Target, a DDE superfamily endonuclease from Polyphaga (possibly a single domain): MNKLLKKYIVWPSHSECFTIAQQFFEASGYPDVIGAIDGCHVTCKIPYGQHDSYQDRKFNHSIPIQAACTTERIFTHISVGYPGAIHDARILQESSIGQITRDNADTLFYTRFHLVGDSAYPCKTWFMSPFRDNGRLTQQQKKHNYALSRARVVIENVFGLLKGRWRILNFVNVYSIEKAMKIITCCCILHNFCLINHDDFDAAHNFEHEHRGNYEEQVVDDNGAQKRMTICDMF

Starting design, a 71-residue minibinder: MSKSEVLRRFRRLMNRLLRKYDDPDDDDDDDDDDGEITEEELAIIRRYEKLYARGEITREEYREFFRELAR

The predicted pose of the binder on its target:
């Protein structure tokens, strides 16, 4: 297991979950959230063919990052993948979160807590996503979706900060995509380290959210739908 | 501290983190390096970010920095 990653990108303890959920509730009105999750892509320029004869020729590679963060913009989970078109829900399913929750979701979510994400993500007892807008949402469902969107805004802010730092990497001359993926991971670690030590980075960033592949069908588990309706009744 | 020294020390930090990421259970590590980022390294990160924010790092300096990381 990578000890460096575990040291700086740490899933919250049970007691920390209560603190994080309170902070998300205060910011959004959405209860029991311990993380907002989304994906983005980082473009890196990597020499074509890894031969010296290809001077000044570079291909843009779109490296996907999926991350969960707190209201304090701290990453609690990251997944840096190979370039390619992979849906957000599949990235989550194949991540360490997806693997652990297949065995027992209470290991990470303590029966009570959940992540939030957009409509590309599933609805499960440990993951709340918006009601699909078919033009017939009730007023309560609209309020639910609005509160959920407010809880999610922080992950877009964090990606804006991260993309700002990744722009300084636009001149990277690395020999492999694997090296680029590791550099990105180390920058996520540095991001958390700086925030934990109360470093202020310039927060004036453009939010550029890339919309990736629509799921035509959201995966909704019956117990997840029941939990979402219970939360919806609060609005 | 000069810009050249800030960039050199930041590169050293990145290389140290990359080595720890690639081989987290390295049994040959004789220096008690657990990958912890030190106070001195934090100061280098802060100086680097200020240089970036001020636009004081040239394109050639970026290329040199990442050329060393690509090794």

The site was a largely helical target surface, with the hydrophobic Leu4, Tyr8, Ile168, Ile183, Cys186, Leu190 and Phe193 alongside the charged Lys7, Arg165, Lys182 and Asp199. The binder met it with three helices and the acidic loop that follows helix 1. All structures and binding effects here were model predictions, and experiments might show something different. Below, residues belong to the binder unless assigned to the target. Each mutant was made from, and compared with, the running best, initially the starting design.

Y21D+D22E+I37L decreased predicted affinity and was dropped. On helix 1, Tyr21 had rested against target Asn2, Lys182 and Thr185, and Asp22 had formed a salt bridge with that lysine. Ile37, in the loop, had lain against target Tyr8 and Phe193. The mutant could not be placed reliably. Replacing a broad ring with a short carboxylate may have cost packing, but no mutation could be blamed individually.

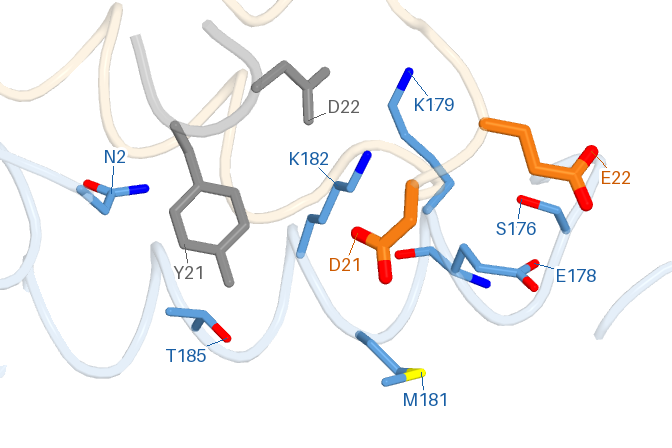
Y21D and D22E overlaid on the earlier pose near target Asn2 and Lys182, with old side chains gray, new ones orange and target residues blue. Only one of the repeated predictions is pictured each time, with dashes for its possible hydrogen bonds; the text follows the consensus of the predictions, so the two can differ.

Y21S+R46N was less likely to bind, by the model. It removed both the Tyr21 ring and the salt bridge from Arg46, on helix 2, to target Asp199. No dependable complex emerged, but serine offers little packing surface and asparagine has no charge, so either could have contributed. The starting design stayed.

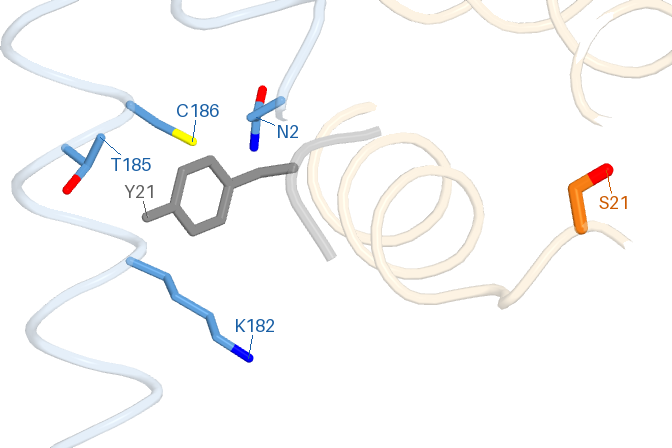
Y21S overlaid on the earlier pose, beside target Asn2, Lys182, Thr185 and Cys186.

With G35L+R59D, predicted affinity increased, and the mutant became the running best. Gly35 in the loop had only grazed target Leu4 and Tyr8. Leu35 lay against target Lys3, Leu4 and Lys7 and made a backbone hydrogen bond to target Tyr8. On helix 3, Asp59 touched target Phe171 as Arg59 had. Elsewhere, Phe65 reached target Ile168 while Tyr52 left it, and Phe66 gained target Asn173 and Val174. Covering the target's leucine and the nonpolar stems of its lysines seemed the likelier source of the gain, though G35L was not tested alone.

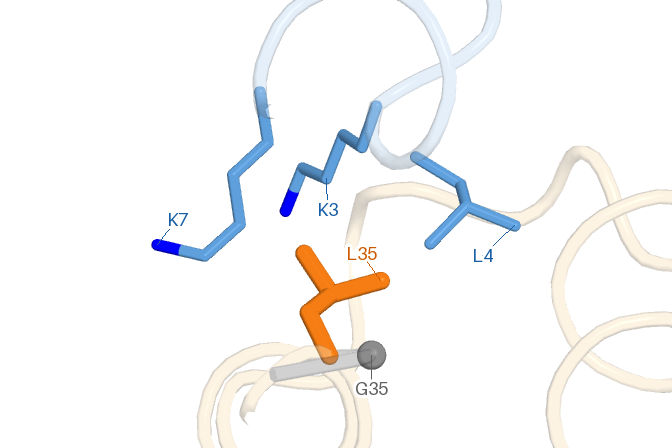
G35L with target Lys3, Leu4 and Lys7.

L13Y+Y21A decreased predicted affinity sharply and was discarded. Leu13 on helix 1 had been in marginal contact with target Leu190, and the model found no trustworthy arrangement for the mutant. Alanine, like aspartate and serine, probably left the surface around target Lys182 and Thr185 poorly covered. A bulky Tyr13 might also have crowded its neighbors.

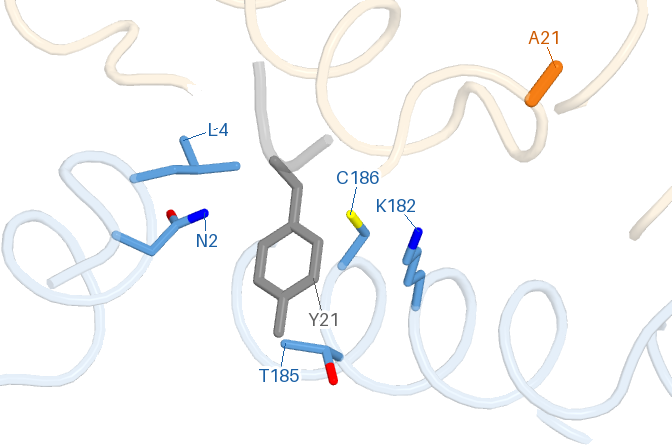
Y21A on the earlier pose, near target Leu4, Lys182 and Thr185.

The model rated L17I+Y48R+Y62H less likely to bind, leaving the running best unchanged. Leu17 on helix 1 had spanned target Leu4 and Leu190. Tyr48 on helix 2 had brushed target Ile168, and Tyr62 on helix 3 had covered target Ile168 and Phe171. The new pose was uncertain. Isoleucine's branch near the backbone may have fitted the helix poorly, or the more polar replacements for the tyrosines may not have suited a hydrophobic patch.

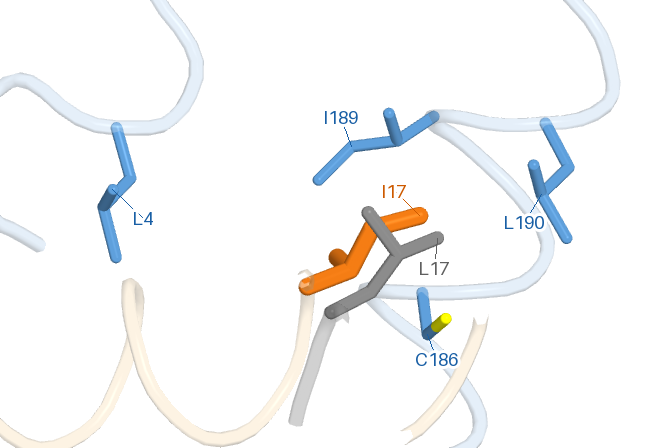
L17I among target Leu4, Cys186, Ile189 and Leu190.

I37Y+F66I was far less likely to bind, by the model, and was not kept. Ile37 had sat against target Tyr8 and Phe193, while Phe66 on helix 3 had contacted target Val172, Asn173, Val174 and Ile183. Without a reliable structure, the explanation remained a guess: a rigid ring might not fit at 37, and isoleucine might not reach far enough at 66.

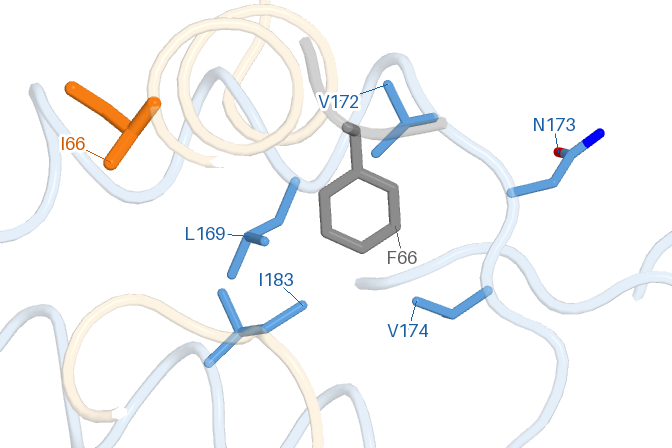
F66I on the earlier pose, with target Val172, Asn173, Val174 and Ile183.

Predicted affinity decreased steeply for E36M+Y62R+R63F, which was also dropped. Glu36 in the loop had paired with target Lys7, Tyr62 had covered target Ile168 and Phe171, and Arg63 had scarcely reached the latter. The mutant's contacts could not be established. As with histidine earlier, losing Tyr62 accompanied a setback, suggesting that this patch preferred tyrosine, although other mutations were present both times.

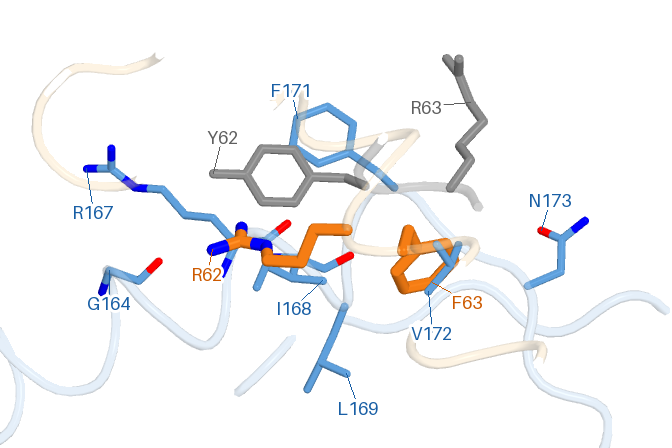
Y62R and R63F overlaid on the earlier pose, near target Arg167, Ile168 and Phe171.

Y21L+R46K increased predicted affinity greatly and became the running best. Leu21 kept the backbone hydrogen bond to target Asn2 and the contacts with target Lys182 and Thr185, while trading side-chain packing against that asparagine for target Leu4 and Cys186. Neighboring Lys20 gained a backbone hydrogen bond to target Asn2 and contact with target Leu4. Arg46, which by then hydrogen-bonded to the backbone of target Asn197, gave way to a lysine lying against target Asp199. Leucine plausibly filled a hydrophobic recess better than tyrosine, with bulk that aspartate, serine and alanine lacked, but Lys46 may have shared the credit.

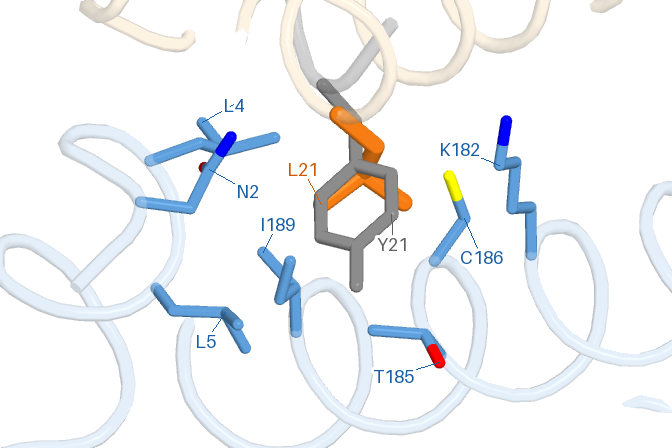
Y21L with target Asn2, Leu4, Lys182, Thr185 and Cys186.

D22T+I37M left predicted affinity about the same and was not adopted. Thr22 replaced the salt bridge to target Lys182 with a hydrogen bond. Met37 preserved isoleucine's interactions with target Tyr8 and Phe193 and extended to target Leu190, while Phe66 lost target Asn173. Added packing may have offset the lost ion pair, or both mutations may have mattered little.

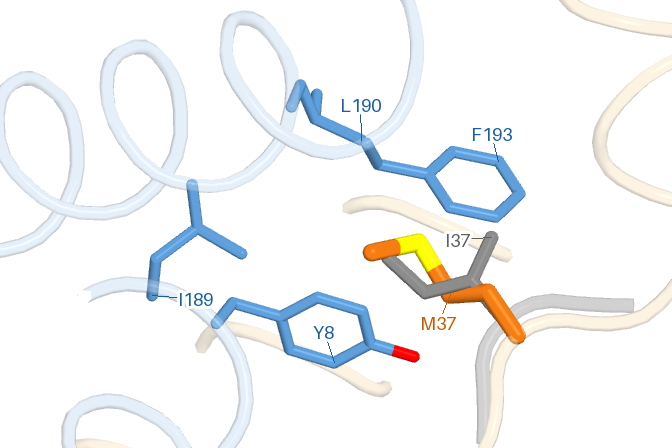
I37M beside target Tyr8, Leu190 and Phe193.

D23K+E36H was about as likely to bind as the running best, by the model, and was set aside. Loop position 23 bonded to target Asn2 through its backbone, an interaction that survived the charge reversal. His36 gave up the salt bridge to target Lys7 and only skimmed that residue and target Tyr8, suggesting that the bridge contributed little.

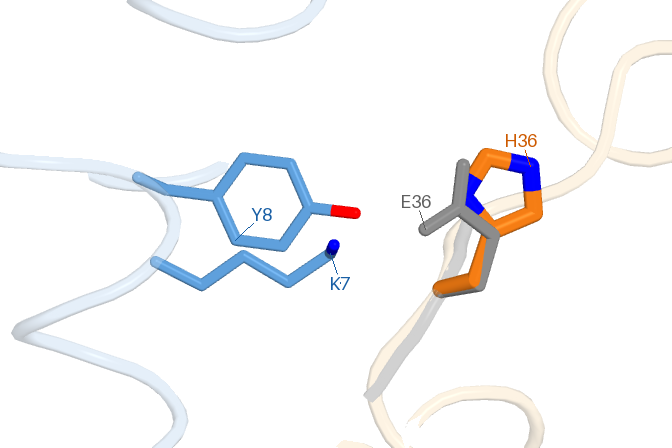
E36H beside target Lys7 and Tyr8.

For L13V+E36N+Y52F, predicted affinity decreased, so the running best stood. Val13 lost leucine's faint contact with target Leu190, and Asn36 hydrogen-bonded to target Lys7 in place of the salt bridge. On helix 2, Tyr52 had leaned on target Arg167, whereas Phe52 met target Ile168 and Phe201. Leu17 took over target Cys186 from Leu18 and Tyr62 gained target Ile168, but Ile45 lost target Trp166 and Asp32 lost its salt bridge to target Lys3. These scattered shifts pointed to no single cause.

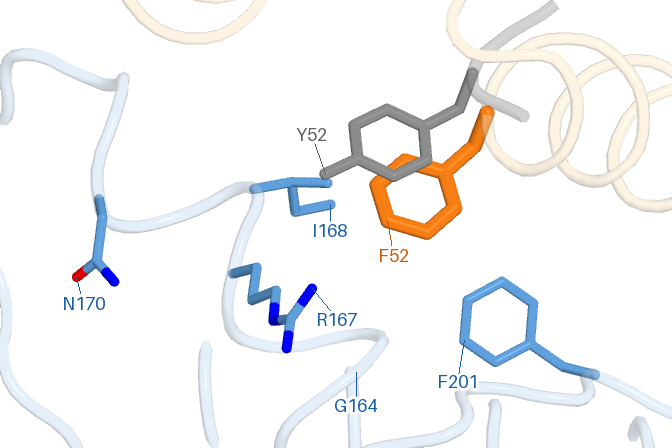
Y52F with target Arg167, Ile168 and Phe201.

L18M+D25E+R63D was more likely to bind, by the model, and was carried forward as the running best. Arg63 had made no lasting contact, but Asp63 formed a salt bridge with target Arg167. Next to it, Tyr62 gained hydrogen bonds to the backbone of target Arg167 and Ile168, and packed against the isoleucine. Met18 on helix 1 kept target Lys182 and Ile183 but lost target Cys186, as did Leu21, and Glu25 in the loop merely grazed target Met1. Placing a negative charge opposite the target's arginine was the most plausible benefit, although R63D was never isolated.

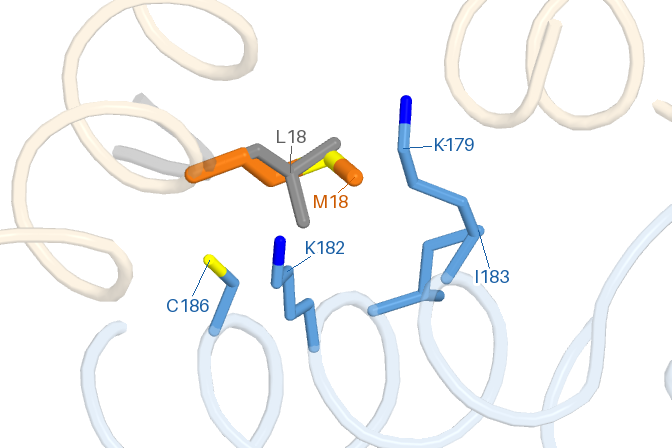
L18M among target Lys179, Lys182, Ile183 and Cys186.

Predicted affinity held roughly steady with D32E+E36H+K50R, which was not kept. Asp32 in the loop had paired with target Lys3, and the longer Glu32 paired with target Lys7 instead, as His36 drew away from it. Position 50 on helix 2 had no persistent partner before or after, and Ile45 regained target Trp166. The loop's ion pairs appeared interchangeable.

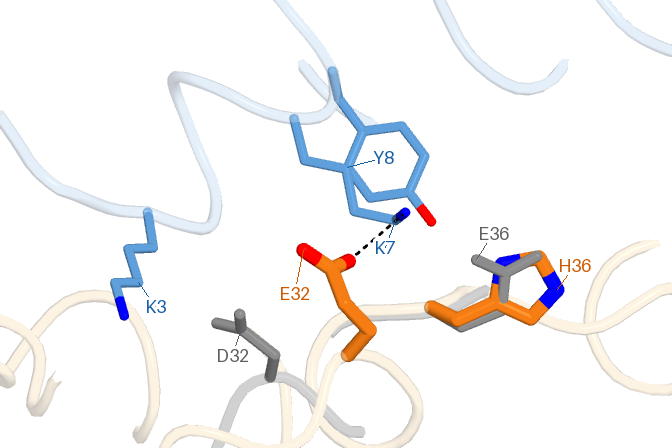
E36H and D32E with target Lys3, Lys7 and Tyr8.

E36H+A70L+R71A made no appreciable difference to predicted affinity and was left behind. His36 again loosened the contact with target Lys7. At the binder's C-terminus, Leu70 lost alanine's contacts with target Val174 and Lys179, and Ala71 lost the backbone hydrogen bond to that lysine. Arg67 and Leu69 bonded to it through their backbones instead, and Arg67 reached target Tyr175, which may have compensated.

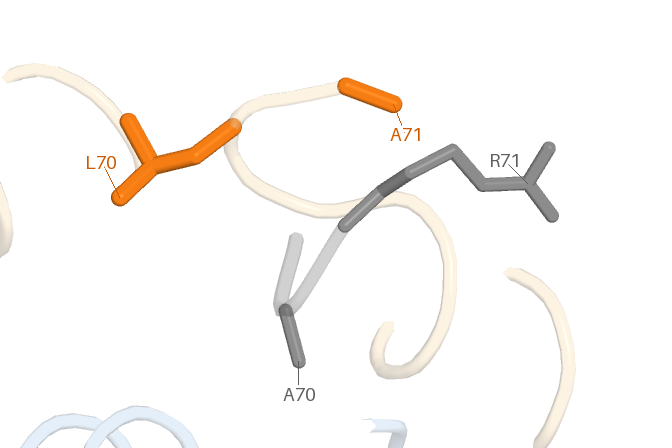
A70L and R71A with the old binder laid onto the new pose, and no target residue near enough to draw.

The model found K20L+R71A about equally likely to bind, and the running best was retained. Leu20 reproduced lysine's backbone hydrogen bond to target Asn2 and its contact with target Leu4. This time Ala71 kept the backbone bond to target Lys179. Interactions made largely through the main chain probably explained the tolerance.

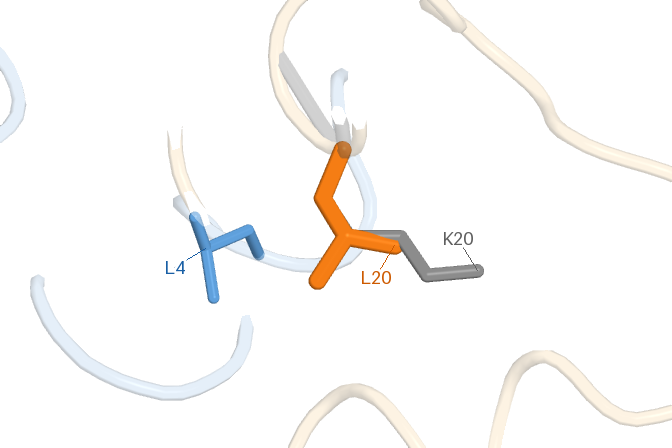
K20L next to target Leu4.

With E49I+F66W, predicted affinity was essentially unchanged, and neither mutation was kept. Glu49 on helix 2 had formed a salt bridge with target Arg165 while sitting near the like-charged target Asp199. Ile49 removed both attraction and repulsion, and rested against target Arg165 and Phe201. Trp66 covered target Ile168 and Ile183 as phenylalanine had. Ile45 and Tyr48 gained target Trp166, but Tyr52 and Tyr62 lost hydrogen bonds to target Arg167, so gains and losses may have cancelled.

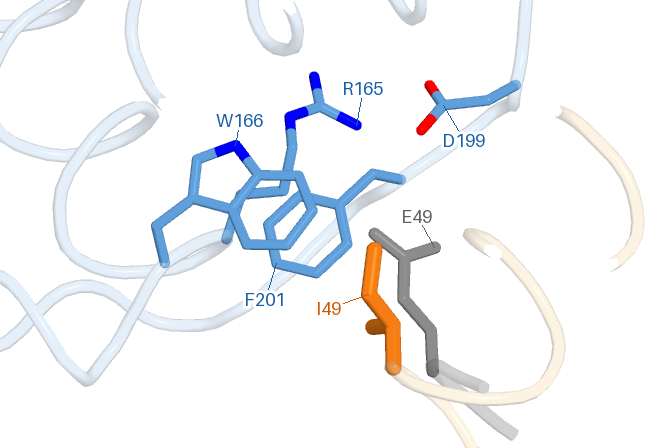
E49I with target Arg165, Trp166, Asp199 and Phe201.

D28E+L69V left predicted affinity about level and was not adopted. Asp28 in the loop had hardly reached target Lys3, and Glu28 found no stable partner. On helix 3, Val69 exchanged leucine's glancing contact with target Lys179 for packing against target Ile183. Among other shifts, Met18 gained target Cys186 while Phe10 lost target Leu190. The added contacts brought no evident net benefit.

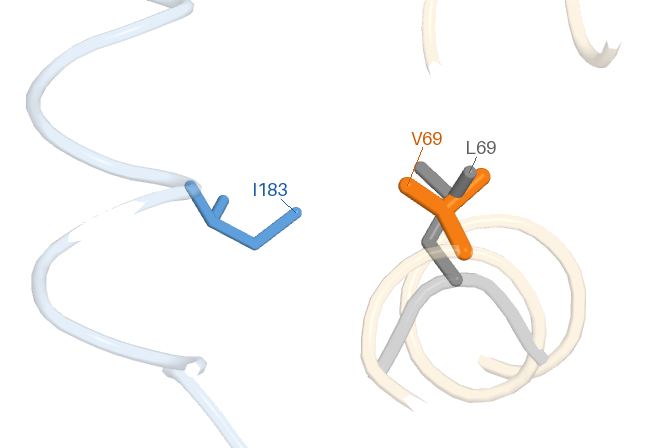
L69V next to target Ile183.

The best design overall carried L18M+Y21L+D25E+G35L+R46K+R59D+R63D. It had a confidently modelled interface and was far more likely to bind than the starting design, by the model.

Final sequence: MSKSEVLRRFRRLMNRLMRKLDDPEDDDDDDDDDLEITEEELAIIKRYEKLYARGEITDEEYDEFFRELAR

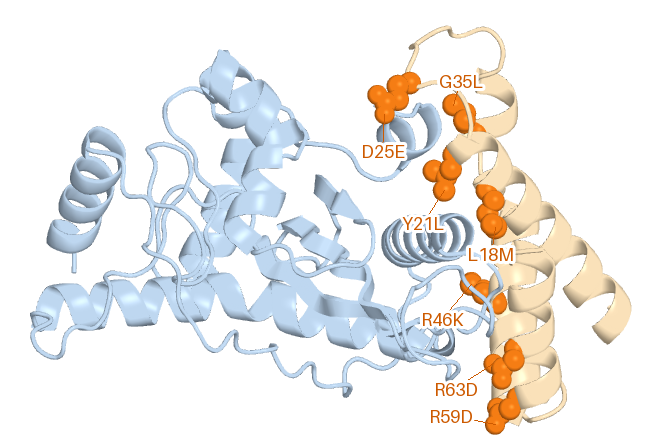
The final complex, with the target pale blue, the binder pale orange and side chains that differ from the start as orange spheres.

The predictions favored broad hydrophobic coverage of this target. On helix 1, Phe10, Met14, Leu17, Met18 and Leu21 covered the surface around target Leu4, Ile183, Cys186 and Leu190. In the loop, leucine at 35 and isoleucine or methionine at 37 combined nonpolar packing with backbone hydrogen bonds to target Tyr8, while Leu42 and Ile45 on helix 2 covered target Phe193. On helix 3, the favored set was tyrosine at 62, aspartate at 63 facing target Arg167, and a large aromatic at 66 over target Ile168 and Ile183. Lysine at 46 suited the neighborhood of target Asp199. Positions 20, 23, 28, 32, 50 and 69 to 71 tolerated the substitutions tried, and the Glu36 salt bridge appeared dispensable.

The predictions disfavored mutants with small or acidic residues at 21, histidine or arginine at 62, isoleucine at 17 or 66, leucine or tyrosine at 37, or tyrosine or valine at 13. Because every mutant combined mutations, these preferences remained inferences. Together they pointed to nonpolar side chains of matching shape across the hydrophobic surface, supported by complementary charges beside it.